# Designing an antibody Fv against a Marinomonas sugar epimerase/dehydratase

The binder covers a helix and neighbouring strands and loops of a nucleoside-diphosphate sugar epimerase/dehydratase from Marinomonas, a surface mixing charged, aromatic and aliphatic side chains. All structures and binding outcomes here are computed, not measured.

Target: MSIFRFVKYVITKTKMAHTHSSKKIIVNGVDYPSFNLASELQRSGDYDIIAFIDEEPWSNKTELLGATLHYPSDISALIYRYDVDAVITFDQTPPFFSAPLLKEINDTKASLVSLNKDDTLKKHLNAITSKLTQDSG

Starting Fv: VH: EVQLVESGGGLVQPGGSLRLSCAASGFSVSSYEIHWVRKAPGKGLEWVARINLNLNFIRYADSVKGRFTISADTSKNTAYLQMNSLRAEDTAVYYCSREAPPERGGFDYWGQGTLVTVSS VL: DIQMTQSPSSLSASVGDRVTITCRASQDIRNFLAWYQEKPGKAPKLLIYSASSLQSGVPSRFSGSRSGTDFTLTISSLQPEDFATYYCQQYLYAPFTFGQGTKVEIK

This is the structural model for those sequences.
């Protein structure tokens, strides 16, 4: 009895500690690779998903992993309103960002992390972690 | 019918503490952002704090950061503002409000306010 | 922090007058601007969101407009219930700052 109570208490404390230091991200896309990446980032406890980006009107304002789907045009406002640290996108995979939208994102403090769609999930996770831990300057 | 009702205001000495409550009805506090806004005597509106439970997102005005804590309890459908180390300049009517979805914005529903007076 | 500068700080008007209140943002806030009406002893009431969109239940005599970082609230024909203090608010960058208010008084 006592050892099971101790383990439950420790797990609860660890979960609370993770939510205090999370990075805030927007994920561009709702396909399987995007969902799988977002799910693993959220599971780590080091990331909060602020929004997913999708162009389809019928899916707009629905929820995925506790976050709302938004149009690409909402990205910069979400970055400013929620102190977003990074926007994650897959190379040559829709939704594509127009040149004006890329400029809007680049004018913010958020990092734009572009991933090779053919890389493994492990490589994607490492790229994100590396990018976000190096942005101290 | 959407309503917000503040409570917990009162007279307190400098350095004291109060906990304000914002009871919501007609919507879930987990579905909308909740904000605290205050109006000091002879002054305008000042934004104080926000919480979004779904996004695990909390922010404070610099004037209250470190002294005030916003929280919410979904089982009671209530948001809270714990105010510690109160100062005379915290004297105000405190409102809670709901914000419309973030791409639209605007504080579309407000409570009637609760008065906090910080005086020796 | 974004500064929101309202003008005038107060004005006197008669029922039926056209009233214009302006609000200037210290930097680009796009259309993330709201207008509120506050009456003594009452909570603020949302009038306009997204710079020019009328909140449900608000009379059509209220309108909002934007030119760059300059925003305008217009009451086309002032009614007795419109004597109040009006605030603009930007909601793009935290902290979500309010203007200092404009008191509309009976002449």
């Amino acid at each position: 009895m006592s050892i099971f109570r101790f383990v439950k208490y420790v797990i609860t404390k660890t979960k609370m500690a993770h939510t205090h230091s999370s990075k805030k991200i927007i994920v561009n896309g709702v396909d399987y690779p995007s969902f799988n990446l977002a799910s693993e980032l959220q599971r780590s406890g080091d990331y909060d998903i602020i929004a997913f980006i999708d162009e389809e009107p019928w899916s707009n304002k629905t929820e995925l992993l506790g976050a709302t789907l938004h149009y690409p045009s909402d990205i910069s406002a979400l970055i400013y309103r929620y102190d977003v640290d990074a926007v994650i996108t897959f190379d040559q995979t829709p939704p594509f960002f127009s040149a004006p939208l890329l400029k809007e994102i680049n004018d913010t403090k958020a990092s734009l992390v572009s991933l090779n769609k053919d890389d493994t999930l492990k490589k994607h996770l490492n790229a994100i972690t590396s990018k976000l831990t190096q942005d101290s300057g | 019918e959407v309503q917000l009702v503040e409570s917990g205001g009162g007279l307190v000495q400098p350095g004291g503490s109060l906990r304000l409550s914002c009871a919501a009805s007609g919507f879930s506090v987990s579905s909308y952002e909740i904000h605290w806004v205050r109006k000091a005597p002879g002054k305008g509106l000042e934004w104080v704090a926000r919480i979004n439970l779904n996004l695990n997102f909390i922010r404070y005005a610099d004037s209250v950061k470190g002294r005030f804590t916003i929280s919410a309890d979904t089982s009671k459908n209530t948001a809270y503002l714990q105010m510690n180390s109160l100062r005379a300049e915290d004297t105000a009517v405190y409102y809670c409000s709901r914000e419309a979805p973030p791409e639209r914005g605007g504080f579309d529903y407000w409570g009637q306010g609760t008065l906090v007076t910080v005086s020796s | 922090d974004i500064q929101m500068t309202q003008s005038p700080s107060s004005l006197s008007a008669s029922v039926g007058d056209r009233v214009t209140i302006t609000c200037r943002a210290s930097q680009d806030i796009r259309n993330f601007l709201a207008w509120y009406q506050e009456k003594p002893g009452k909570a603020p009431k949302l009038l306009i969101y997204s710079a020019s969109s009328l909140q449900s239940g608000v009379p059509s005599r209220f309108s909002g407009s934007r030119s760059g970082t300059d925003f305008t609230l217009t009451i086309s024909s002032l009614q007795p219930e419109d004597f109040a203090t009006y605030y603009c608010q930007q909601y793009l960058y935290a902290p979500f700052t309010f203007g200092q208010g404009t008191k509309v008084e009976i002449k």

Numbering is sequential along each chain. Binder residues carry HC (heavy chain) or LC (light chain); unprefixed residues are the target's. Each mutant is compared with the parent sequence, the best design so far.

## 1. HC E33D + P102W

HC E33 hydrogen-bonds to Y82, and both it and HC P102 rest against that ring. Introducing these mutations is predicted to raise binding, and both are kept.

HC D33 preserves the hydrogen bond. In a shifted pose, HC W102 meets H70, D74, A77, L78 and R81 and hydrogen-bonds to D74. Its large indole plausibly buries more surface, though neither mutation is tested alone.

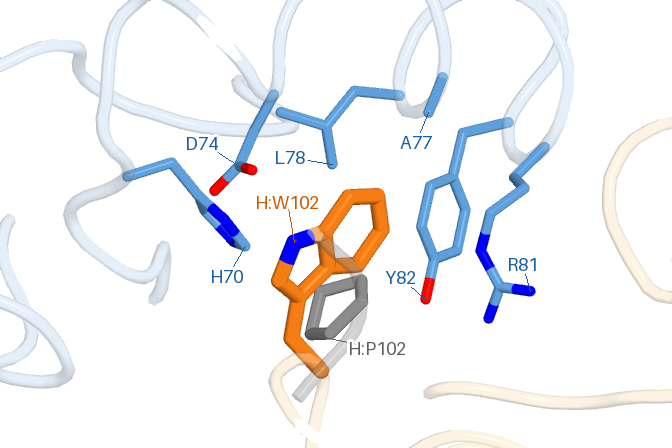
HC P102W near H70, D74 and R81, with the old side chain gray, the new orange and target residues blue. In every panel, a dashed line is a polar contact in that particular model; the description keeps to bonds found in a majority of the models.

## 2. HC S31Y + N56D + E103D

HC S31 grazes E63, HC N56 hydrogen-bonds to H18, K24 and D48, and HC E103 forms a salt bridge with K61. This mutant's predicted affinity sinks far below the parent sequence's.

HC Y31 gains nothing, HC D103 loses the salt bridge, and the pose moves. HC D56 trades hydrogen bonds for a negative charge beside D48, making repulsion a likely contributor.

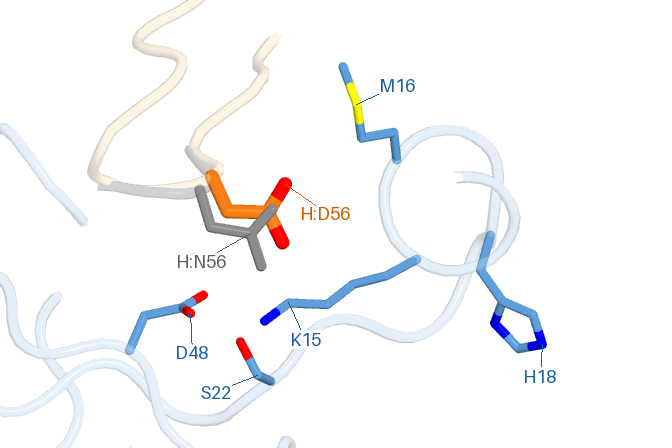
HC N56D near H18 and D48.

## 3. HC L53F + E103D

HC L53 contacts K15, while HC E103 pairs with K61. Adding these mutations is expected to tighten binding, and both carry forward.

HC F53 spans T12 and K15, perhaps helped by its broader ring, and HC D33 gains a salt bridge to R81. HC D103 keeps its bridge this time, so the shorter acid can be tolerated.

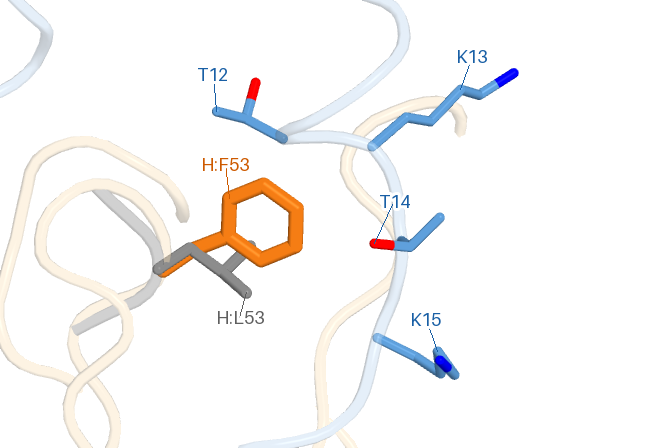
HC L53F near T12 and K15.

## 4. HC D33W + I58V

HC D33 engages R81 and Y82, and HC I58 touches A17. In the model, the pair appears to impair binding severely.

No reliable pose emerges. A bulky indole cannot replace the salt bridge and may crowd Y82, although HC I58V could also contribute.

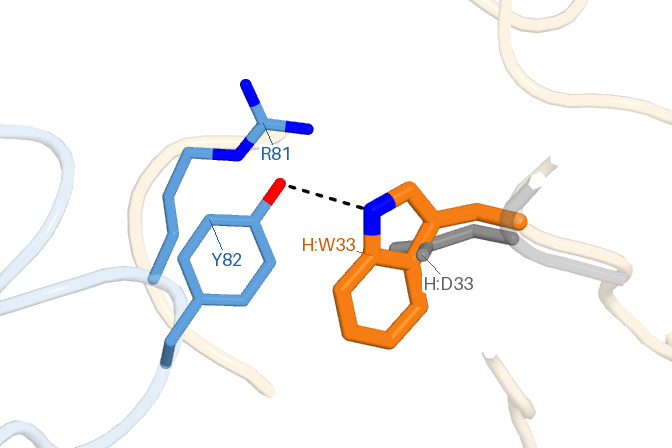
HC D33W near R81 and Y82.

## 5. HC W102Y + HC D103L + LC A94S

HC W102 lies along the helix, HC D103 pairs with K61, and LC A94 brushes Y80. Introducing the three mutations is predicted to raise binding, and all are retained.

The loop redistributes its contacts: HC Y102 turns to T68, while HC L103 takes over D74, L78 and R81. Leucine plausibly suits L78 and the aliphatic stem of R81. LC S94 makes no consistent contact.

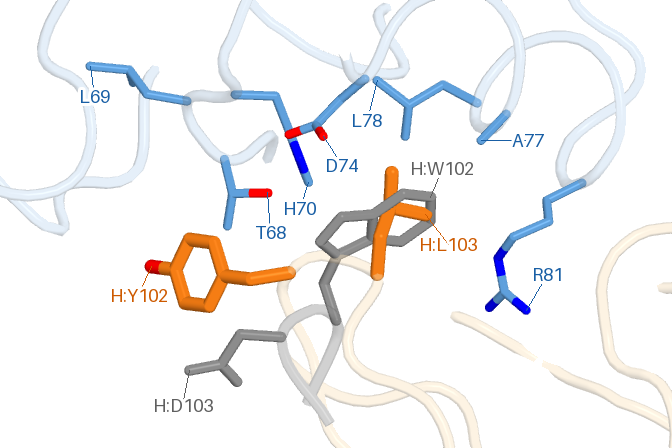
HC W102Y + D103L near T68, D74, L78 and R81.

## 6. HC R50H + F53Y

HC R50 hydrogen-bonds to the R81 backbone and leans on Y82; HC F53 covers T12 and K15. The mutant's computed affinity falls far below the parent sequence's.

The pose shifts, leaving both new residues only skimming the target. Histidine is probably too short to reproduce arginine's hydrogen bond.

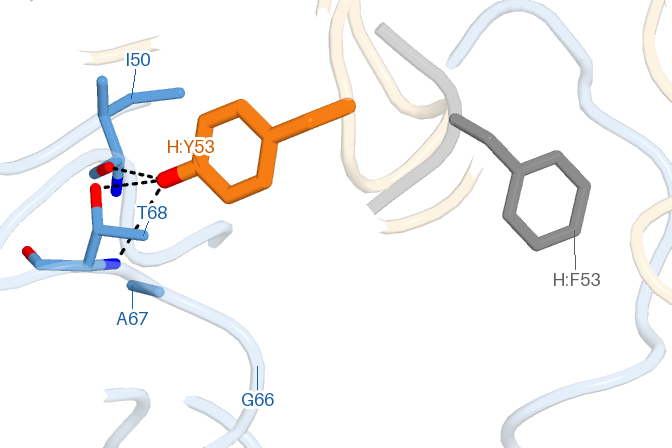
HC F53Y near I50, G66 and A67, with the old binder overlaid on the new pose.

## 7. HC Y102W + LC Y93R

HC Y102 touches T68, and LC Y93 touches Y80. Adding these mutations should leave modelled binding about the same, so the parent sequence stays.

HC W102 keeps T68 and adds K61, while LC R93 still lies against Y80. Gains and losses elsewhere may cancel.

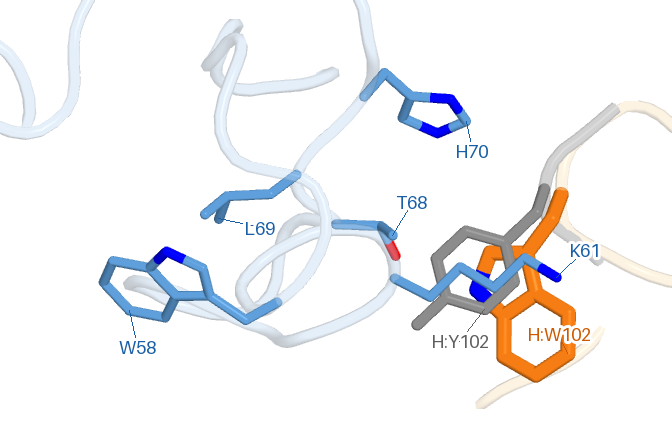
HC Y102W near K61 and T68.

## 8. HC L55N + E99S

HC L55 nestles among I50, A67 and Y82, and HC E99 forms a salt bridge with R81. Together, the mutations appear to impair predicted binding greatly.

The model cannot place this binder with confidence. Two costs are plausible: a polar amide faces a hydrophobic patch, and R81 loses a countercharge.

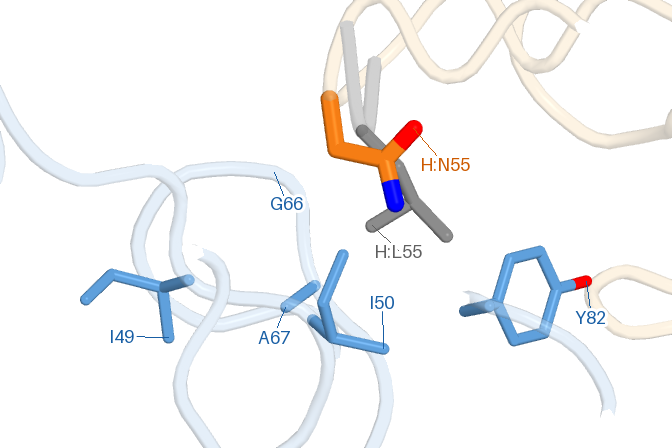
HC L55N near I50, A67 and Y82, with the mutant overlaid on the earlier pose.

## 9. HC Y102R + LC Y93R

The two binder tyrosines contact T68 and Y80, respectively. Introducing both arginines is predicted to leave binding roughly intact, and the parent sequence stands.

LC R93 holds Y80, but HC R102 only brushes its neighbours. Close packing at HC 102 therefore seems dispensable once HC L103 covers the helix.

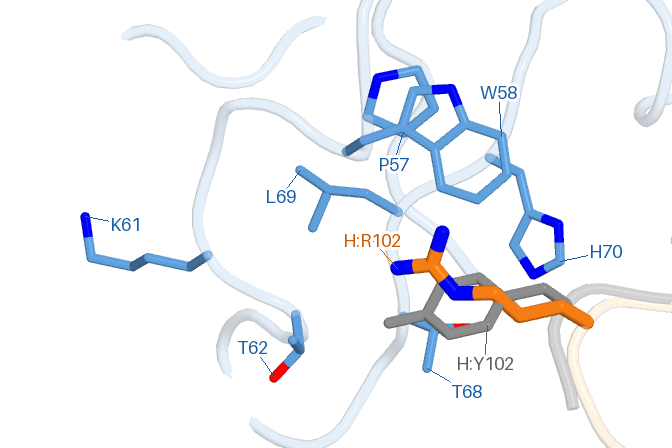
HC Y102R near W58, T68 and H70.

## 10. HC F57L + LC R30N

HC F57 rests on K24 and Y82, and LC R30 hydrogen-bonds to S76. Predicted affinity drops far below that of the parent sequence.

HC L57 keeps both partners and adds D83, but LC N30 loses S76. The pose changes and HC D33 releases Y82, so lost hydrogen bonds may explain the decline.

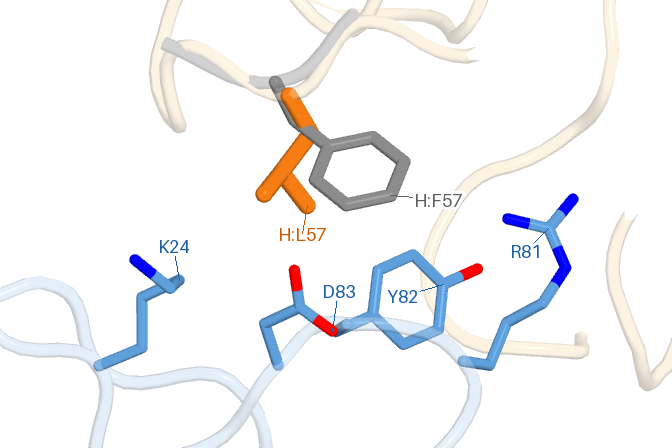
HC F57L near K24, Y82 and D83, with the old binder overlaid on the new pose.

## 11. HC N56G + HC F57I + LC F96I

HC N56 hydrogen-bonds to D48, HC F57 contacts K24 and Y82, and LC F96 flanks R81. Adding these mutations is expected to make binding much weaker.

In an altered pose, HC G56 loses D48, HC I57 retains only Y82, and LC I96 hardly reaches R81. Three smaller side chains probably leave the interface underfilled.

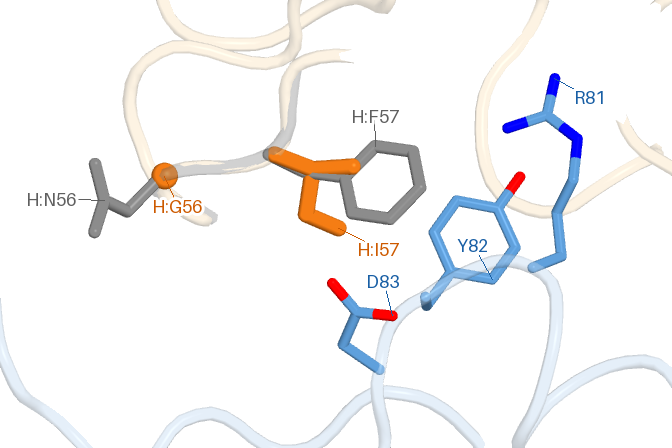
HC N56G + F57I near Y82 and D83, with the old binder overlaid on the new pose.

## 12. LC Y93R + P95K

LC Y93 contacts Y80, while LC P95 has no lasting target partner. The pair appears to improve modelled binding and joins the parent sequence.

LC R93 keeps Y80, and LC K95 makes no stable contact. The pose adjusts, adding packing between HC R59 and D83, HC L103 and H70, and LC Y91 and R81. Replacing proline may let the loop settle differently, but the mutated residues' own contacts do not explain the gain.

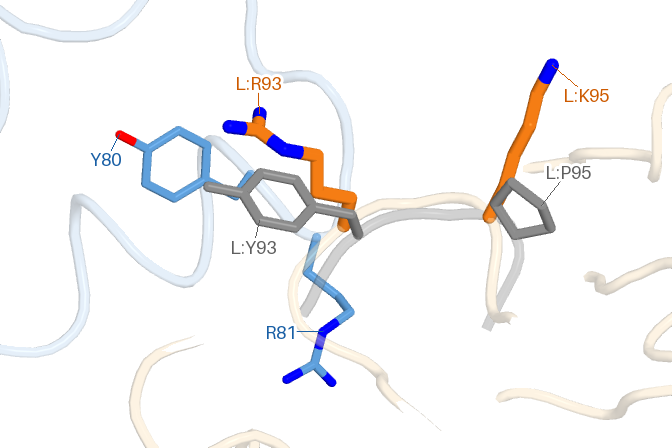
LC Y93R + P95K near Y80 and R81.

## 13. HC L55N + F57Y

HC L55 contacts I50, A67 and Y82; HC F57 contacts K24 and Y82. Introducing these mutations is predicted to lower binding sharply.

The pose shifts, and HC Y57 gains a hydrogen bond to D83 but leaves K24. HC N55 retains only I50, again suggesting that this patch prefers a hydrophobic partner.

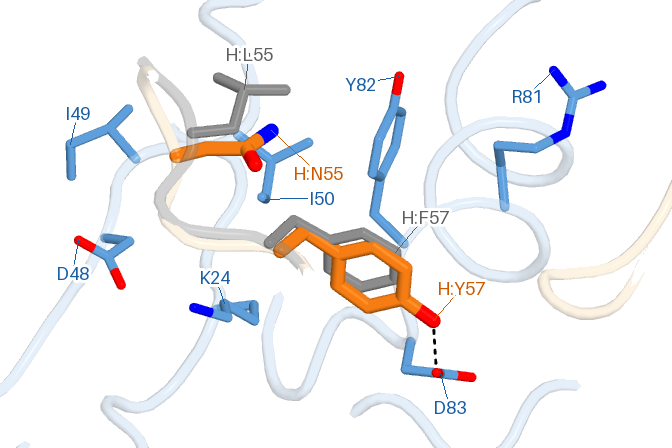
HC L55N + F57Y near I50, Y82 and D83.

## 14. HC F57V + L103T

HC F57 sits against K24 and Y82, while HC L103 touches H70, D74, A77, L78 and R81. This mutant's computed affinity sinks far below the parent sequence's.

Its pose is uncertain. The short, beta-branched replacements probably cannot span the same surfaces.

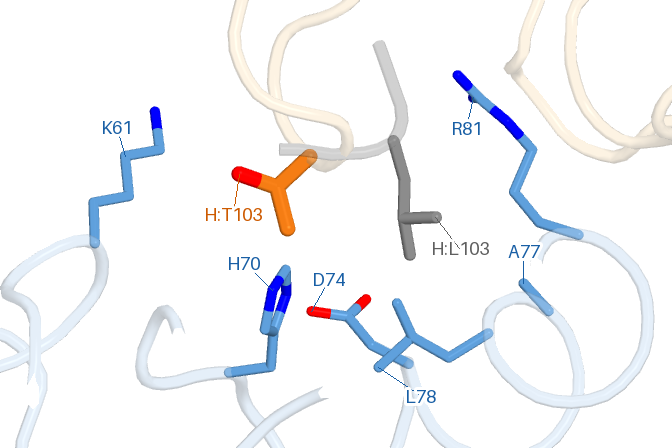
HC L103T near H70, L78 and R81.

## 15. HC R59Y + LC Y91S

HC R59 forms a salt bridge with D83; LC Y91 holds R81 through packing and a backbone hydrogen bond. Adding these mutations should make predicted binding far weaker.

No dependable pose results. Tyrosine lacks arginine's charge and serine offers little packing surface, so either could be responsible.

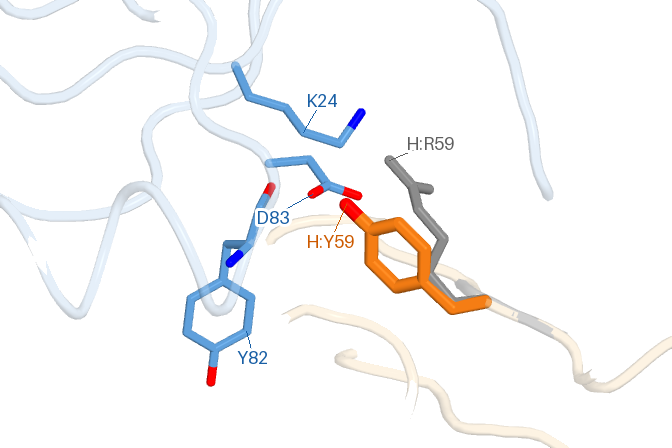
HC R59Y near K24 and D83, with the mutant overlaid on the earlier pose.

## 16. HC F57P + LC Y91M

HC F57 covers K24 and Y82, and LC Y91 borders R81. The pair appears to impair computed binding severely.

The binder's placement is again unresolved. Two aromatic rings disappear, and proline may also distort the HC backbone.

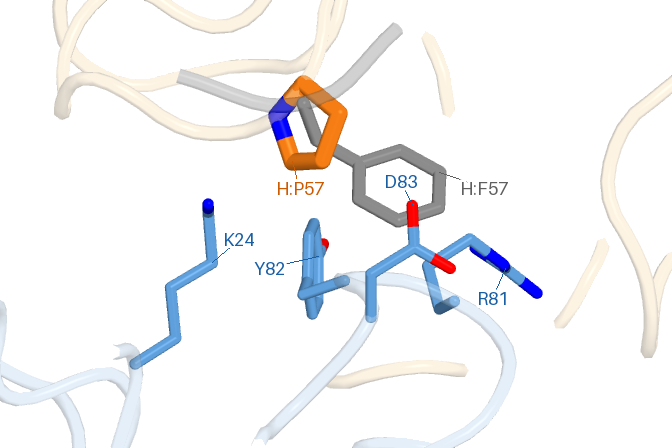
HC F57P near K24 and Y82.

## What this target wants

The best design is mutant 12, predicted to bind far better than the start. It carries HC E33D + L53F + P102Y + E103L and LC Y93R + A94S + P95K.

Final Fv: VH: EVQLVESGGGLVQPGGSLRLSCAASGFSVSSYDIHWVRKAPGKGLEWVARINFNLNFIRYADSVKGRFTISADTSKNTAYLQMNSLRAEDTAVYYCSREAPYLRGGFDYWGQGTLVTVSS VL: DIQMTQSPSSLSASVGDRVTITCRASQDIRNFLAWYQEKPGKAPKLLIYSASSLQSGVPSRFSGSRSGTDFTLTISSLQPEDFATYYCQQYLRSKFTFGQGTKVEIK

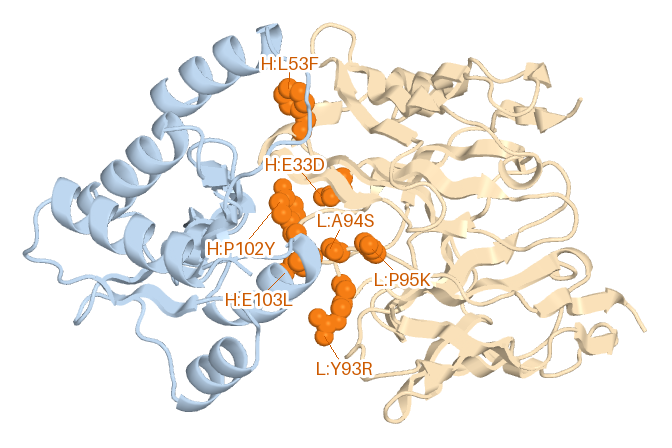
The final complex, with the target pale blue, the binder pale orange and changed side chains as orange spheres.

The predictions favor surrounding R81 and Y82 with acids at HC 33 and 99, arginine at HC 50, and aromatic rings at HC 57, LC 91 and LC 96. They favor leucine at HC 55 and 103 for the hydrophobic patches, phenylalanine at HC 53 near K15, a neutral amide at HC 56 facing D48, and a positive charge at HC 59 facing D83. HC 102 and LC 93 accept either an aromatic residue or arginine.

They disfavor an acid beside D48, bulk at HC 33, polarity at HC 55, and shrinking the central packing residues. Every mutant replacing HC F57 fares much worse in the model, but because mutations always come in combination, each single-position preference remains an inference.